# Nanobody design against a GNAT family acetyltransferase

Target, a GNAT family acetyltransferase from Bacillota: MGAASLTRPAKKGKLKHRAIFAIALDRKVWGKGLGRTLTEVCINCAKEAAYLQLELEVVASNQAALALYKSVGFVEYGRNPKAFLTRKGNYQETLLMRLELDSYAAK

Starting nanobody, numbered sequentially along the chain: QVQLQESGGGLVQPGGSLRLSCAASGFTFSDSSMYWVRQAPEKGLEWVSTISKDGRSTYYKDSVKGRFTVSRDNAKNTLYLQMNSLKPEDAAQYYCAKYNIDYEEDTITVSVFPYRGQGTQVTVSS

Predicted complex (target, then binder):
Amino acid sequence: MGAASLTRPAKKGKLKHRAIFAIALDRKVWGKGLGRTLTEVCINCAKEAAYLQLELEVVASNQAALALYKSVGFVEYGRNPKAFLTRKGNYQETLLMRLELDSYAAK
Amino acid sequence: QVQLQESGGGLVQPGGSLRLSCAASGFTFSDSSMYWVRQAPEKGLEWVSTISKDGRSTYYKDSVKGRFTVSRDNAKNTLYLQMNSLKPEDAAQYYCAKYNIDYEEDTITVSVFPYRGQGTQVTVSS
């Protein structure tokens, strides 16, 4: 099972140009191609819905996802070293990335 | 509404070839990327290949690159998978699929599972 979503971050009018991208995909089952395809479909949907910017958060150790996001044009703009706290008491770092939609070539 | 019908499977020897077809109706075929998945007995679904809506971009699972070719004919609402140099590990039920896009006020959701046909069986025996 796999899905991706675009969500408006808040009802505030100053934030309506932004969308938060999320994807849940078992890459072992679905491979690289479906993850890239879902990402590209969501980018095109965001452009059609008049968003100007797409944002995501990804665990820093997820090298496959990072490579994909960079290849479609996402750029890191921040890090949260203690974004997630595991049940064992360990923190996981996340990267914050964004994509400017008016510079993205439609596919 | 959405209907996908796979065909073209069968029994072949290792090294053989098959061409799968997927007839689509109930949606605007030319507006949707399409993909092939497969399922062997007691295994989960495995993605095989994806093709963009205009057919210009194709993607393949590493183990089938160079052997399989995905294509589409938007005038005939048909998706194809040409499978060459078939191996026993390619034996599976093959499905074509489209993603579903749901529009809500604050959320757009793209899901990969809800629309697929009944599948077509590919069997590879020595």

All structures and binding outcomes here came from prediction, and none was measured.

## The CDR3 strand and neighbouring loops

The first candidate combined D106Y, V110E and V112H in CDR3. The original residues made backbone hydrogen bonds with target Arg8, Ala4 and Gly2, respectively. Asp106 also formed a salt bridge with Arg8, and both valines touched target Leu38. The variant was predicted to perform worse than the starting design, which remained the reference. It could not be placed reliably, perhaps because it removed a charge pair and put polar groups against a hydrophobic surface.

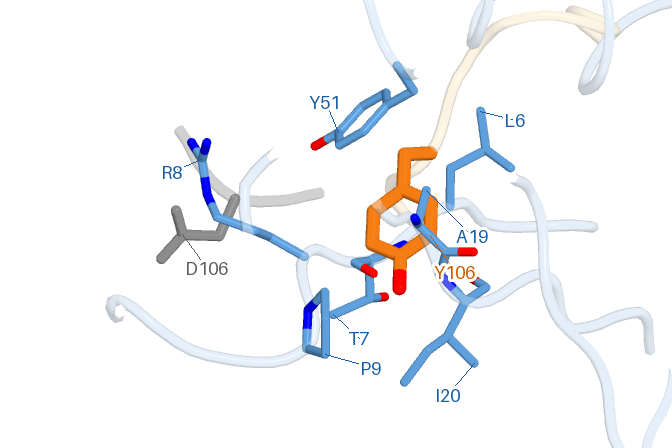
D106Y overlaid on the reference pose near target Arg8, with the old side chain gray, the new one orange and target residues blue. The close-ups each come from a single predicted structure, whose polar contacts are dashed; the discussion ignores those that don't recur across predictions.

T107I changed a CDR3 threonine that only grazed target Ser5, Leu6 and Thr7. The substitution appeared detrimental to predicted binding. No dependable pose emerged, and the threonine's faint contacts did not explain why.

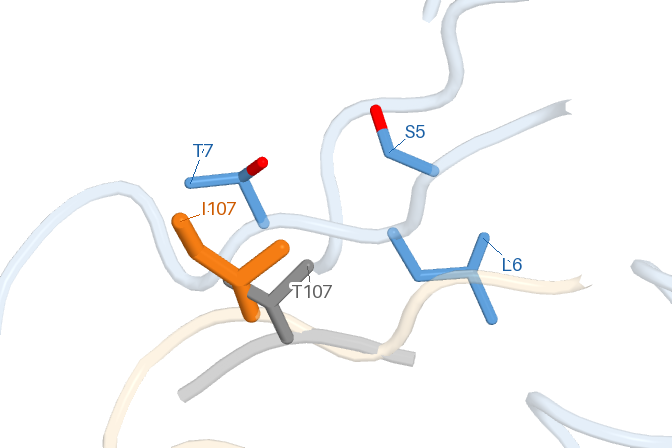
T107I beside target Ser5, Leu6 and Thr7.

S33D, E105D and I108P came together. Binder Ser33 had no lasting contact, Glu105 brushed target Arg8, and Ile108 lay against target Leu6, sharing a backbone hydrogen bond with it. Afterwards, the binder was expected to bind more loosely, and its placement was uncertain. Proline lacks an amide hydrogen and may have disrupted strand pairing, although its effect was not isolated.

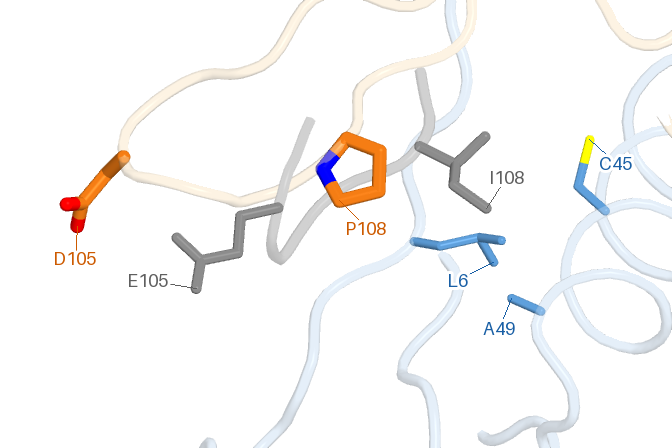
I108P and E105D, with target Leu6, Cys45 and Ala49.

T109A shortened a CDR3 threonine in light contact with target Ala4 and Ser5. This binder was modelled as binding less readily, with no well-defined pose. Alanine favors extended strands less than threonine does, which may have mattered.

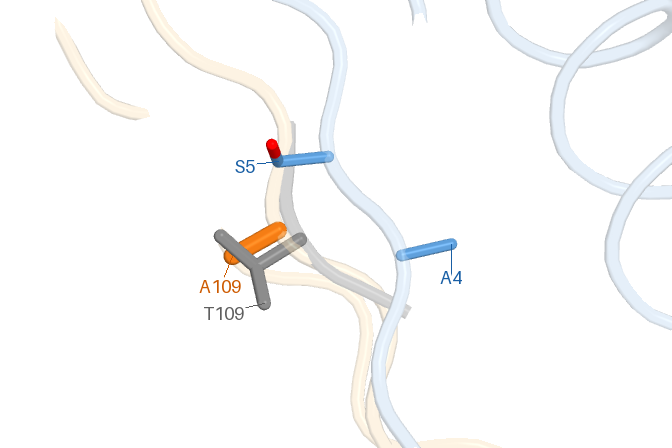
T109A beside target Ala4 and Ser5.

The next candidate carried S33N, Y59A and V110M. Binder Ser33 had no steady partner, Tyr59 in CDR2 leaned on target Arg36, and Val110 sat against Leu38, Val41 and Cys42 of the target helix. The variant performed worse than the reference in prediction and lacked a reliable pose. Either losing the aromatic ring or lengthening the valine could have been responsible.

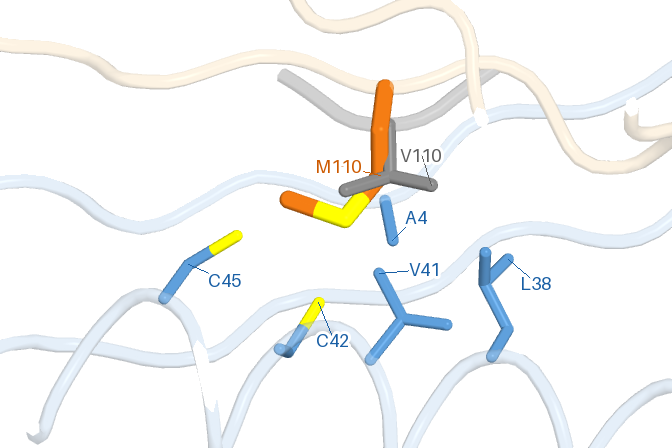
V110M among target Ala4, Leu38, Val41, Cys42 and Cys45.

T50S and K53D in CDR2 accompanied T107Y. Binder Thr50 rested on target Thr37, Lys53 skimmed target Lys107, and Thr107 lightly met the target strand. The set appeared harmful to computed binding. With the pose unresolved, the loss could not be traced to any one substitution.

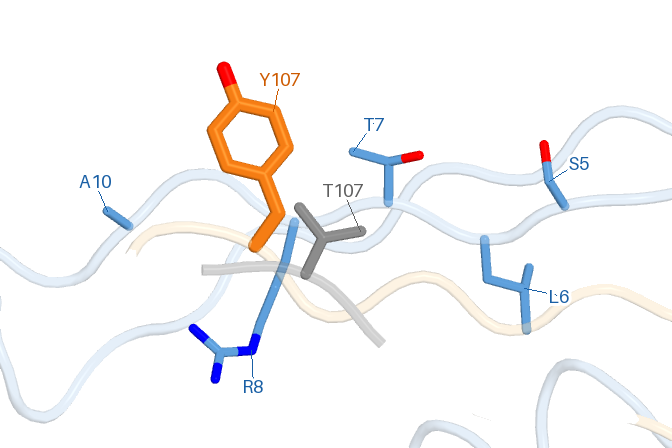
T107Y near target Ser5, Leu6, Thr7 and Arg8.

T109E put an acid where threonine had grazed target Ala4 and Ser5. Looser binding was predicted, without a trustworthy pose. Alanine and glutamate both lack threonine's beta-branching, so the original residue may have helped keep CDR3 extended.

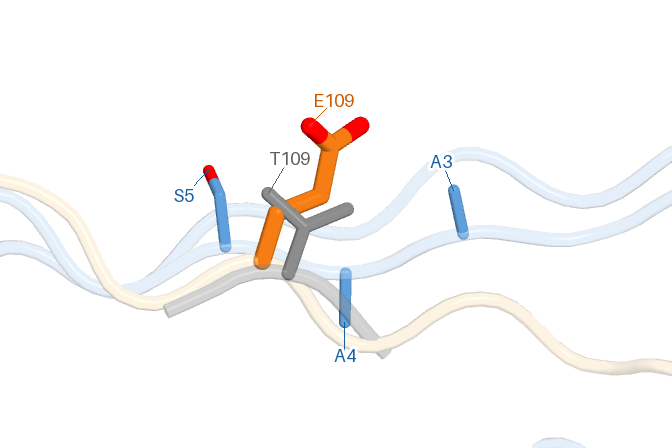
T109E beside target Ala3, Ala4 and Ser5.

T107L replaced the threonine bordering target Ser5, Leu6 and Thr7. The binder was expected to engage less readily, and its position was unclear. As with isoleucine, a hydrophobic side chain seemed a poor replacement for a small polar one.

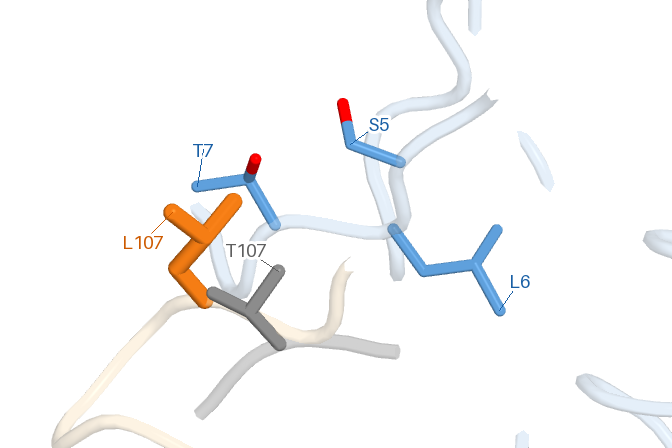
T107L beside target Ser5, Leu6 and Thr7.

## CDR3 between the target helix and strand

Y99F removed the hydroxyl from a CDR3 tyrosine lying against target Thr37, Leu38 and Val41. The variant was predicted to outperform the reference and took its place. Phe99 kept those partners, but the pose shifted: binder Tyr35 reached target Val41, while framework Leu45 met target Leu34 and formed a backbone hydrogen bond with target Lys32. A fully nonpolar ring may have settled more easily against the helix.

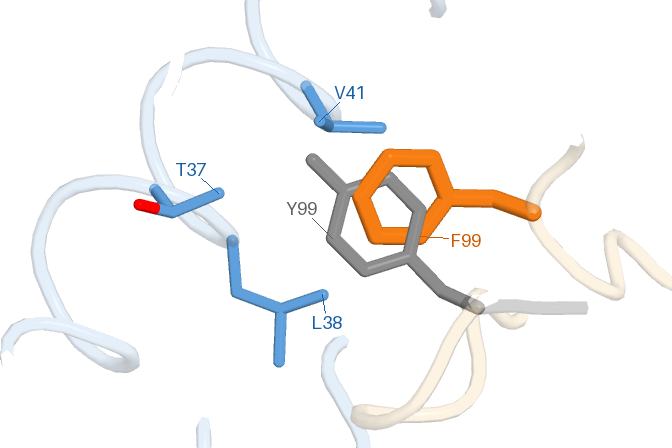
Y99F against target Thr37, Leu38 and Val41.

On the Y99F background, I108W enlarged the residue that paired with and rested on target Leu6. It appeared severely detrimental to modelled binding. No reliable complex emerged, suggesting that the indole was too bulky for the space.

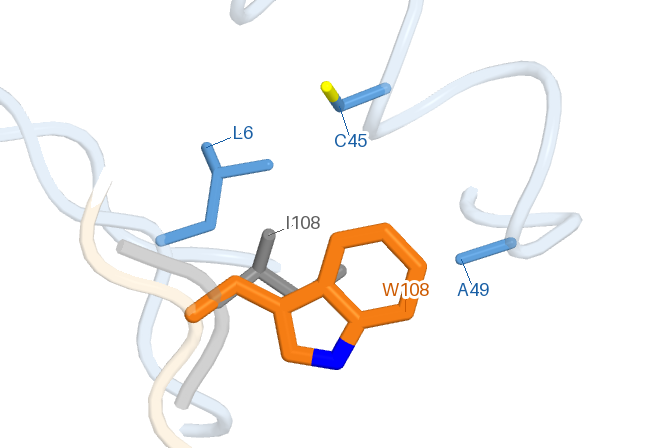
I108W near target Leu6, Cys45 and Ala49.

S57G, E105D and V110D followed. Binder Ser57 had no regular contact, Glu105 now formed a salt bridge with target Lys11, and Val110 still met target Leu38, Val41 and Cys42. The binder was expected to bind far more loosely and could not be positioned with confidence. Burying a charge at position 110 was a plausible cause, though the shorter acid at 105 or the flexible glycine could have contributed.

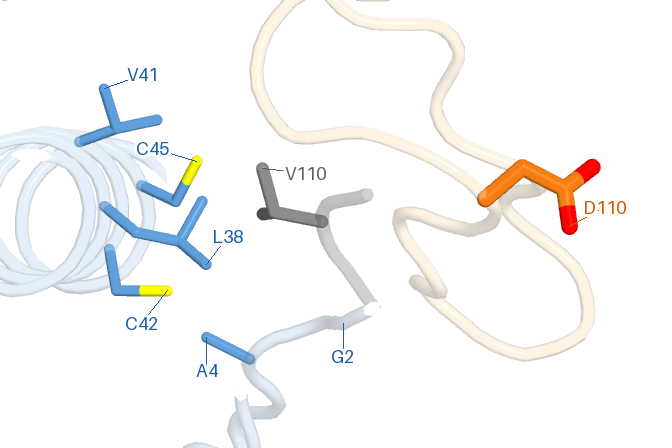
V110D overlaid on the reference pose near target Ala4, Leu38, Val41 and Cys42.

V110N alone altered the valine that bonded to the backbone of target Ala4 and faced that same helical patch. The binder was predicted to bind much less readily, with no settled pose. An amide probably found few hydrogen-bond partners among these nonpolar side chains.

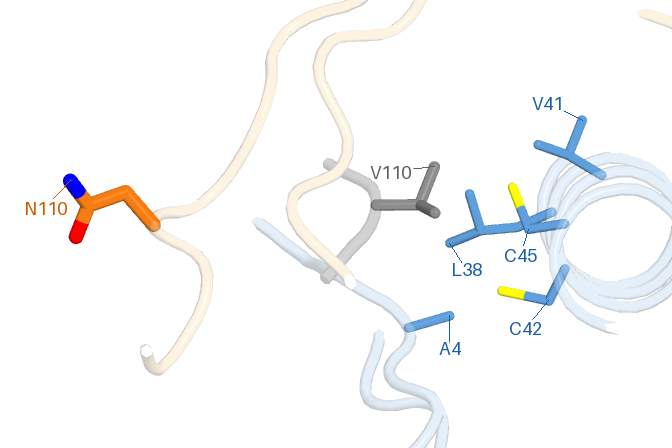
V110N overlaid on the reference pose near target Leu38, Val41 and Cys42.

Another candidate joined Y59D, I108T and V110Y. Binder Tyr59 now touched target Asn44 and Lys47, while Ile108 covered target Leu6 and Val110 met the helix. Its computed performance fell far below the reference, and its placement was unreliable. Lost packing at 59 and 108 or crowding at 110 could each have played a part.

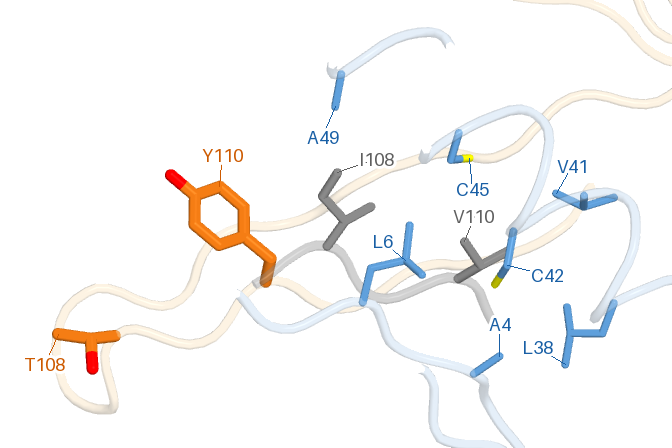
V110Y and I108T overlaid on the reference pose near target Leu6, Leu38, Val41 and Cys45.

T107L was tried again, now alongside Phe99, where the threonine still only brushed target Ser5, Leu6 and Thr7. It appeared unfavorable for predicted binding. Leucine retained the same marginal contacts, so these offered no explanation.

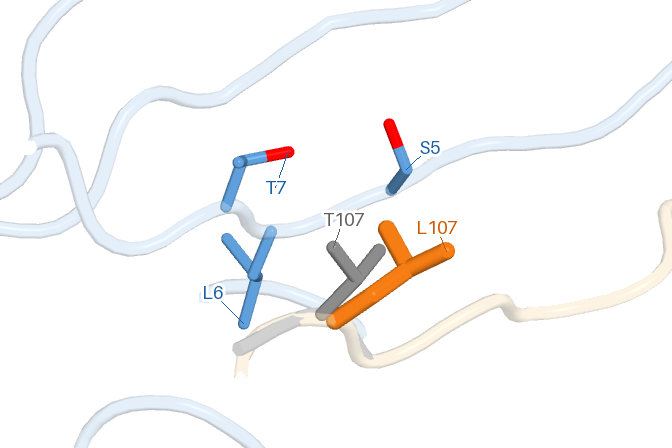
T107L on the Y99F background, beside target Ser5, Leu6 and Thr7.

I108H exchanged the isoleucine lying on target Leu6 for a polar ring. Much looser binding was predicted, and the pose was undetermined. Together with the tryptophan result, this suggested a site suited to a branched aliphatic side chain.

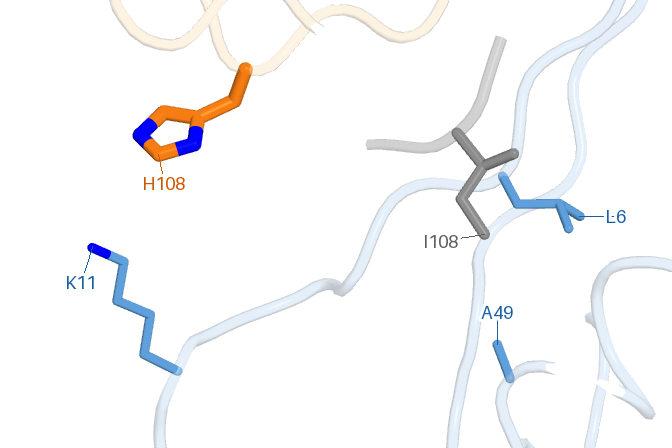
I108H overlaid on the reference pose near target Leu6, Lys11 and Ala49.

S57T, I101L and V112F were made together. Binder Ser57 lacked a stable partner, Ile101 touched target Cys45, and Val112 nestled among target Gly2, Leu25, Leu34 and Leu38. The binder was modelled as engaging far less readily, without a credible pose. Phenylalanine may have overfilled the valine's site, but the other substitutions could not be ruled out.

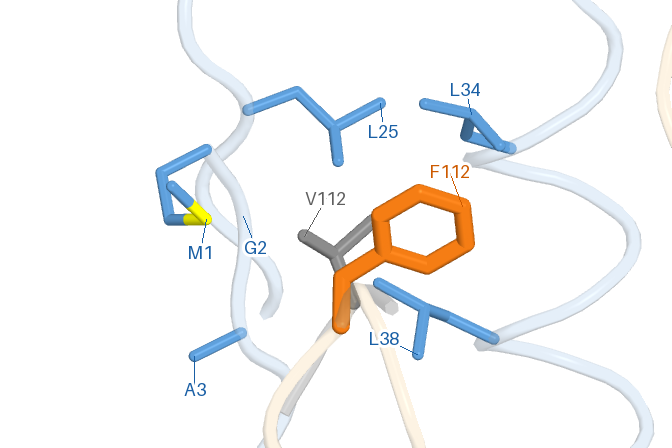
V112F among target Gly2, Leu25, Leu34 and Leu38.

## CDR2, CDR1 and the base of CDR3

S57R placed a long, positive side chain where the CDR2 serine had made no consistent contact. The variant performed far better in prediction and became the reference, retaining Y99F. Arg57 lay against target Glu48 and Tyr104 and formed a salt bridge with the glutamate. Binder Tyr59 also gained packing and a hydrogen bond with Glu48. Arginine probably supplied both the reach and the complementary charge that serine lacked.

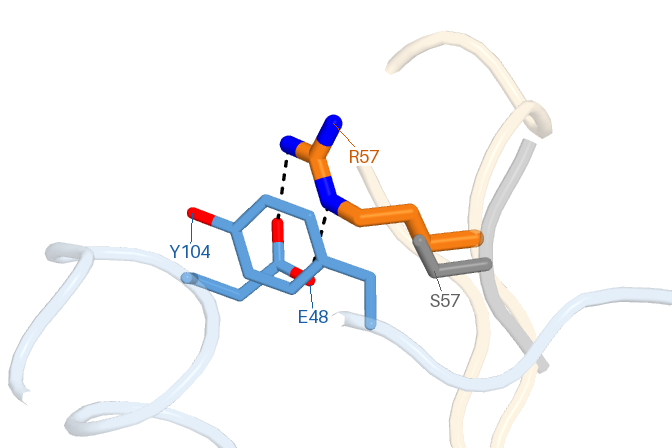
S57R with target Glu48 and Tyr104.

Y35R replaced the CDR1 tyrosine resting on target Val41. It appeared strongly detrimental to computed binding and was not kept. Arg35 still touched Val41, but binder Tyr59 lost its contact with target Lys47 and its hydrogen bond to target Glu48. A charge beside the hydrophobic helix face may have disturbed the seating of CDR2.

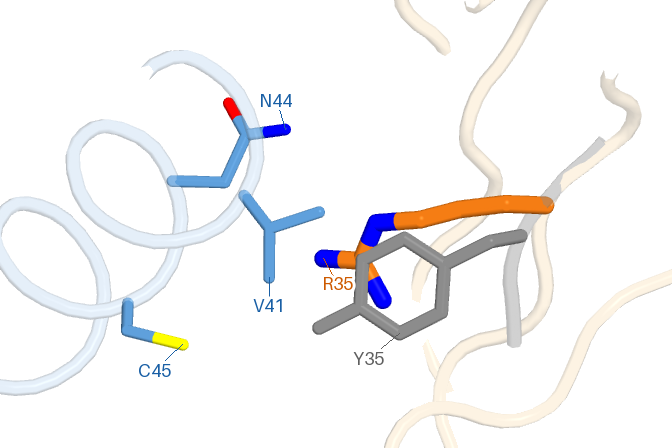
Y35R near target Val41, Asn44 and Cys45.

S52N in CDR2 was combined with V112A and F113N in CDR3. Ser52 had only grazed target Glu48. Val112 touched target Met1, Gly2, Leu25, Leu34 and Leu38, and Phe113 touched target Met1, Val29 and Leu34. Afterwards, the binder was expected to bind more tightly, and it became the reference.

Asn52 now pressed against target Glu48 and hydrogen-bonded to it. Ala112 kept its backbone bond to target Gly2 but no longer reached Leu25 or Leu38. Asn113 merely brushed target Met1, and binder Leu45 lost contact with target Leu34. The new hydrogen bond may have outweighed the lost packing, or the smaller residues may have eased crowding; no candidate separated these effects.

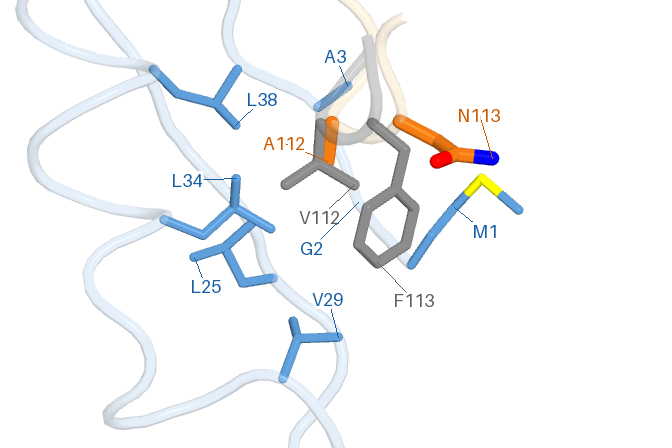
V112A and F113N near target Met1, Gly2, Leu25, Val29, Leu34 and Leu38.

## The interface as a whole

The best design carried S52N, S57R, Y99F, V112A and F113N, and was predicted to bind far better than the starting nanobody, with a confidently modelled interface.

Its sequence: QVQLQESGGGLVQPGGSLRLSCAASGFTFSDSSMYWVRQAPEKGLEWVSTINKDGRRTYYKDSVKGRFTVSRDNAKNTLYLQMNSLKPEDAAQYYCAKFNIDYEEDTITVSANPYRGQGTQVTVSS

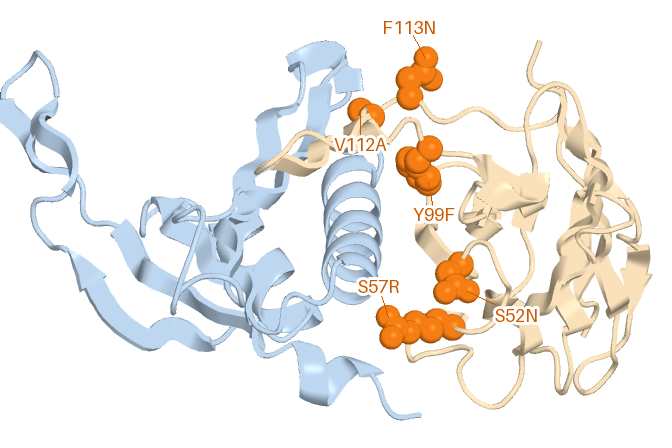
The final complex, with the target pale blue, the binder pale orange and side chains that differ from the start as orange spheres.

The predictions favored a CDR3 that paired with the target's N-terminal segment, through backbone bonds from binder positions 106, 108, 110 and 112 to target Arg8, Leu6, Ala4 and Gly2. Asp106 added a salt bridge, while Ile108 and Val110 supplied branched, hydrophobic side chains. A small residue sufficed at 112, and threonine was preferred at 107 and 109 despite making little contact.

Along the target helix, the favored chemistry ran from nonpolar to polar. Binder Phe99 and Tyr35 offered aromatic rings to target Val41, and Ile101 covered target Cys45. Farther along, binder Thr50 hydrogen-bonded to target Asn44, while Asn52, Arg57 and Tyr59 surrounded target Glu48 with hydrogen-bond donors and a positive charge.

Single substitutions argued, in prediction, against aromatic rings at 108, a polar amide at 110, arginine at 35, larger aliphatic residues at 107, and alanine or glutamate at 109. Proline at 108, charge or bulk at 110 and rings at 112 also looked best avoided, though that evidence came only from combined substitutions.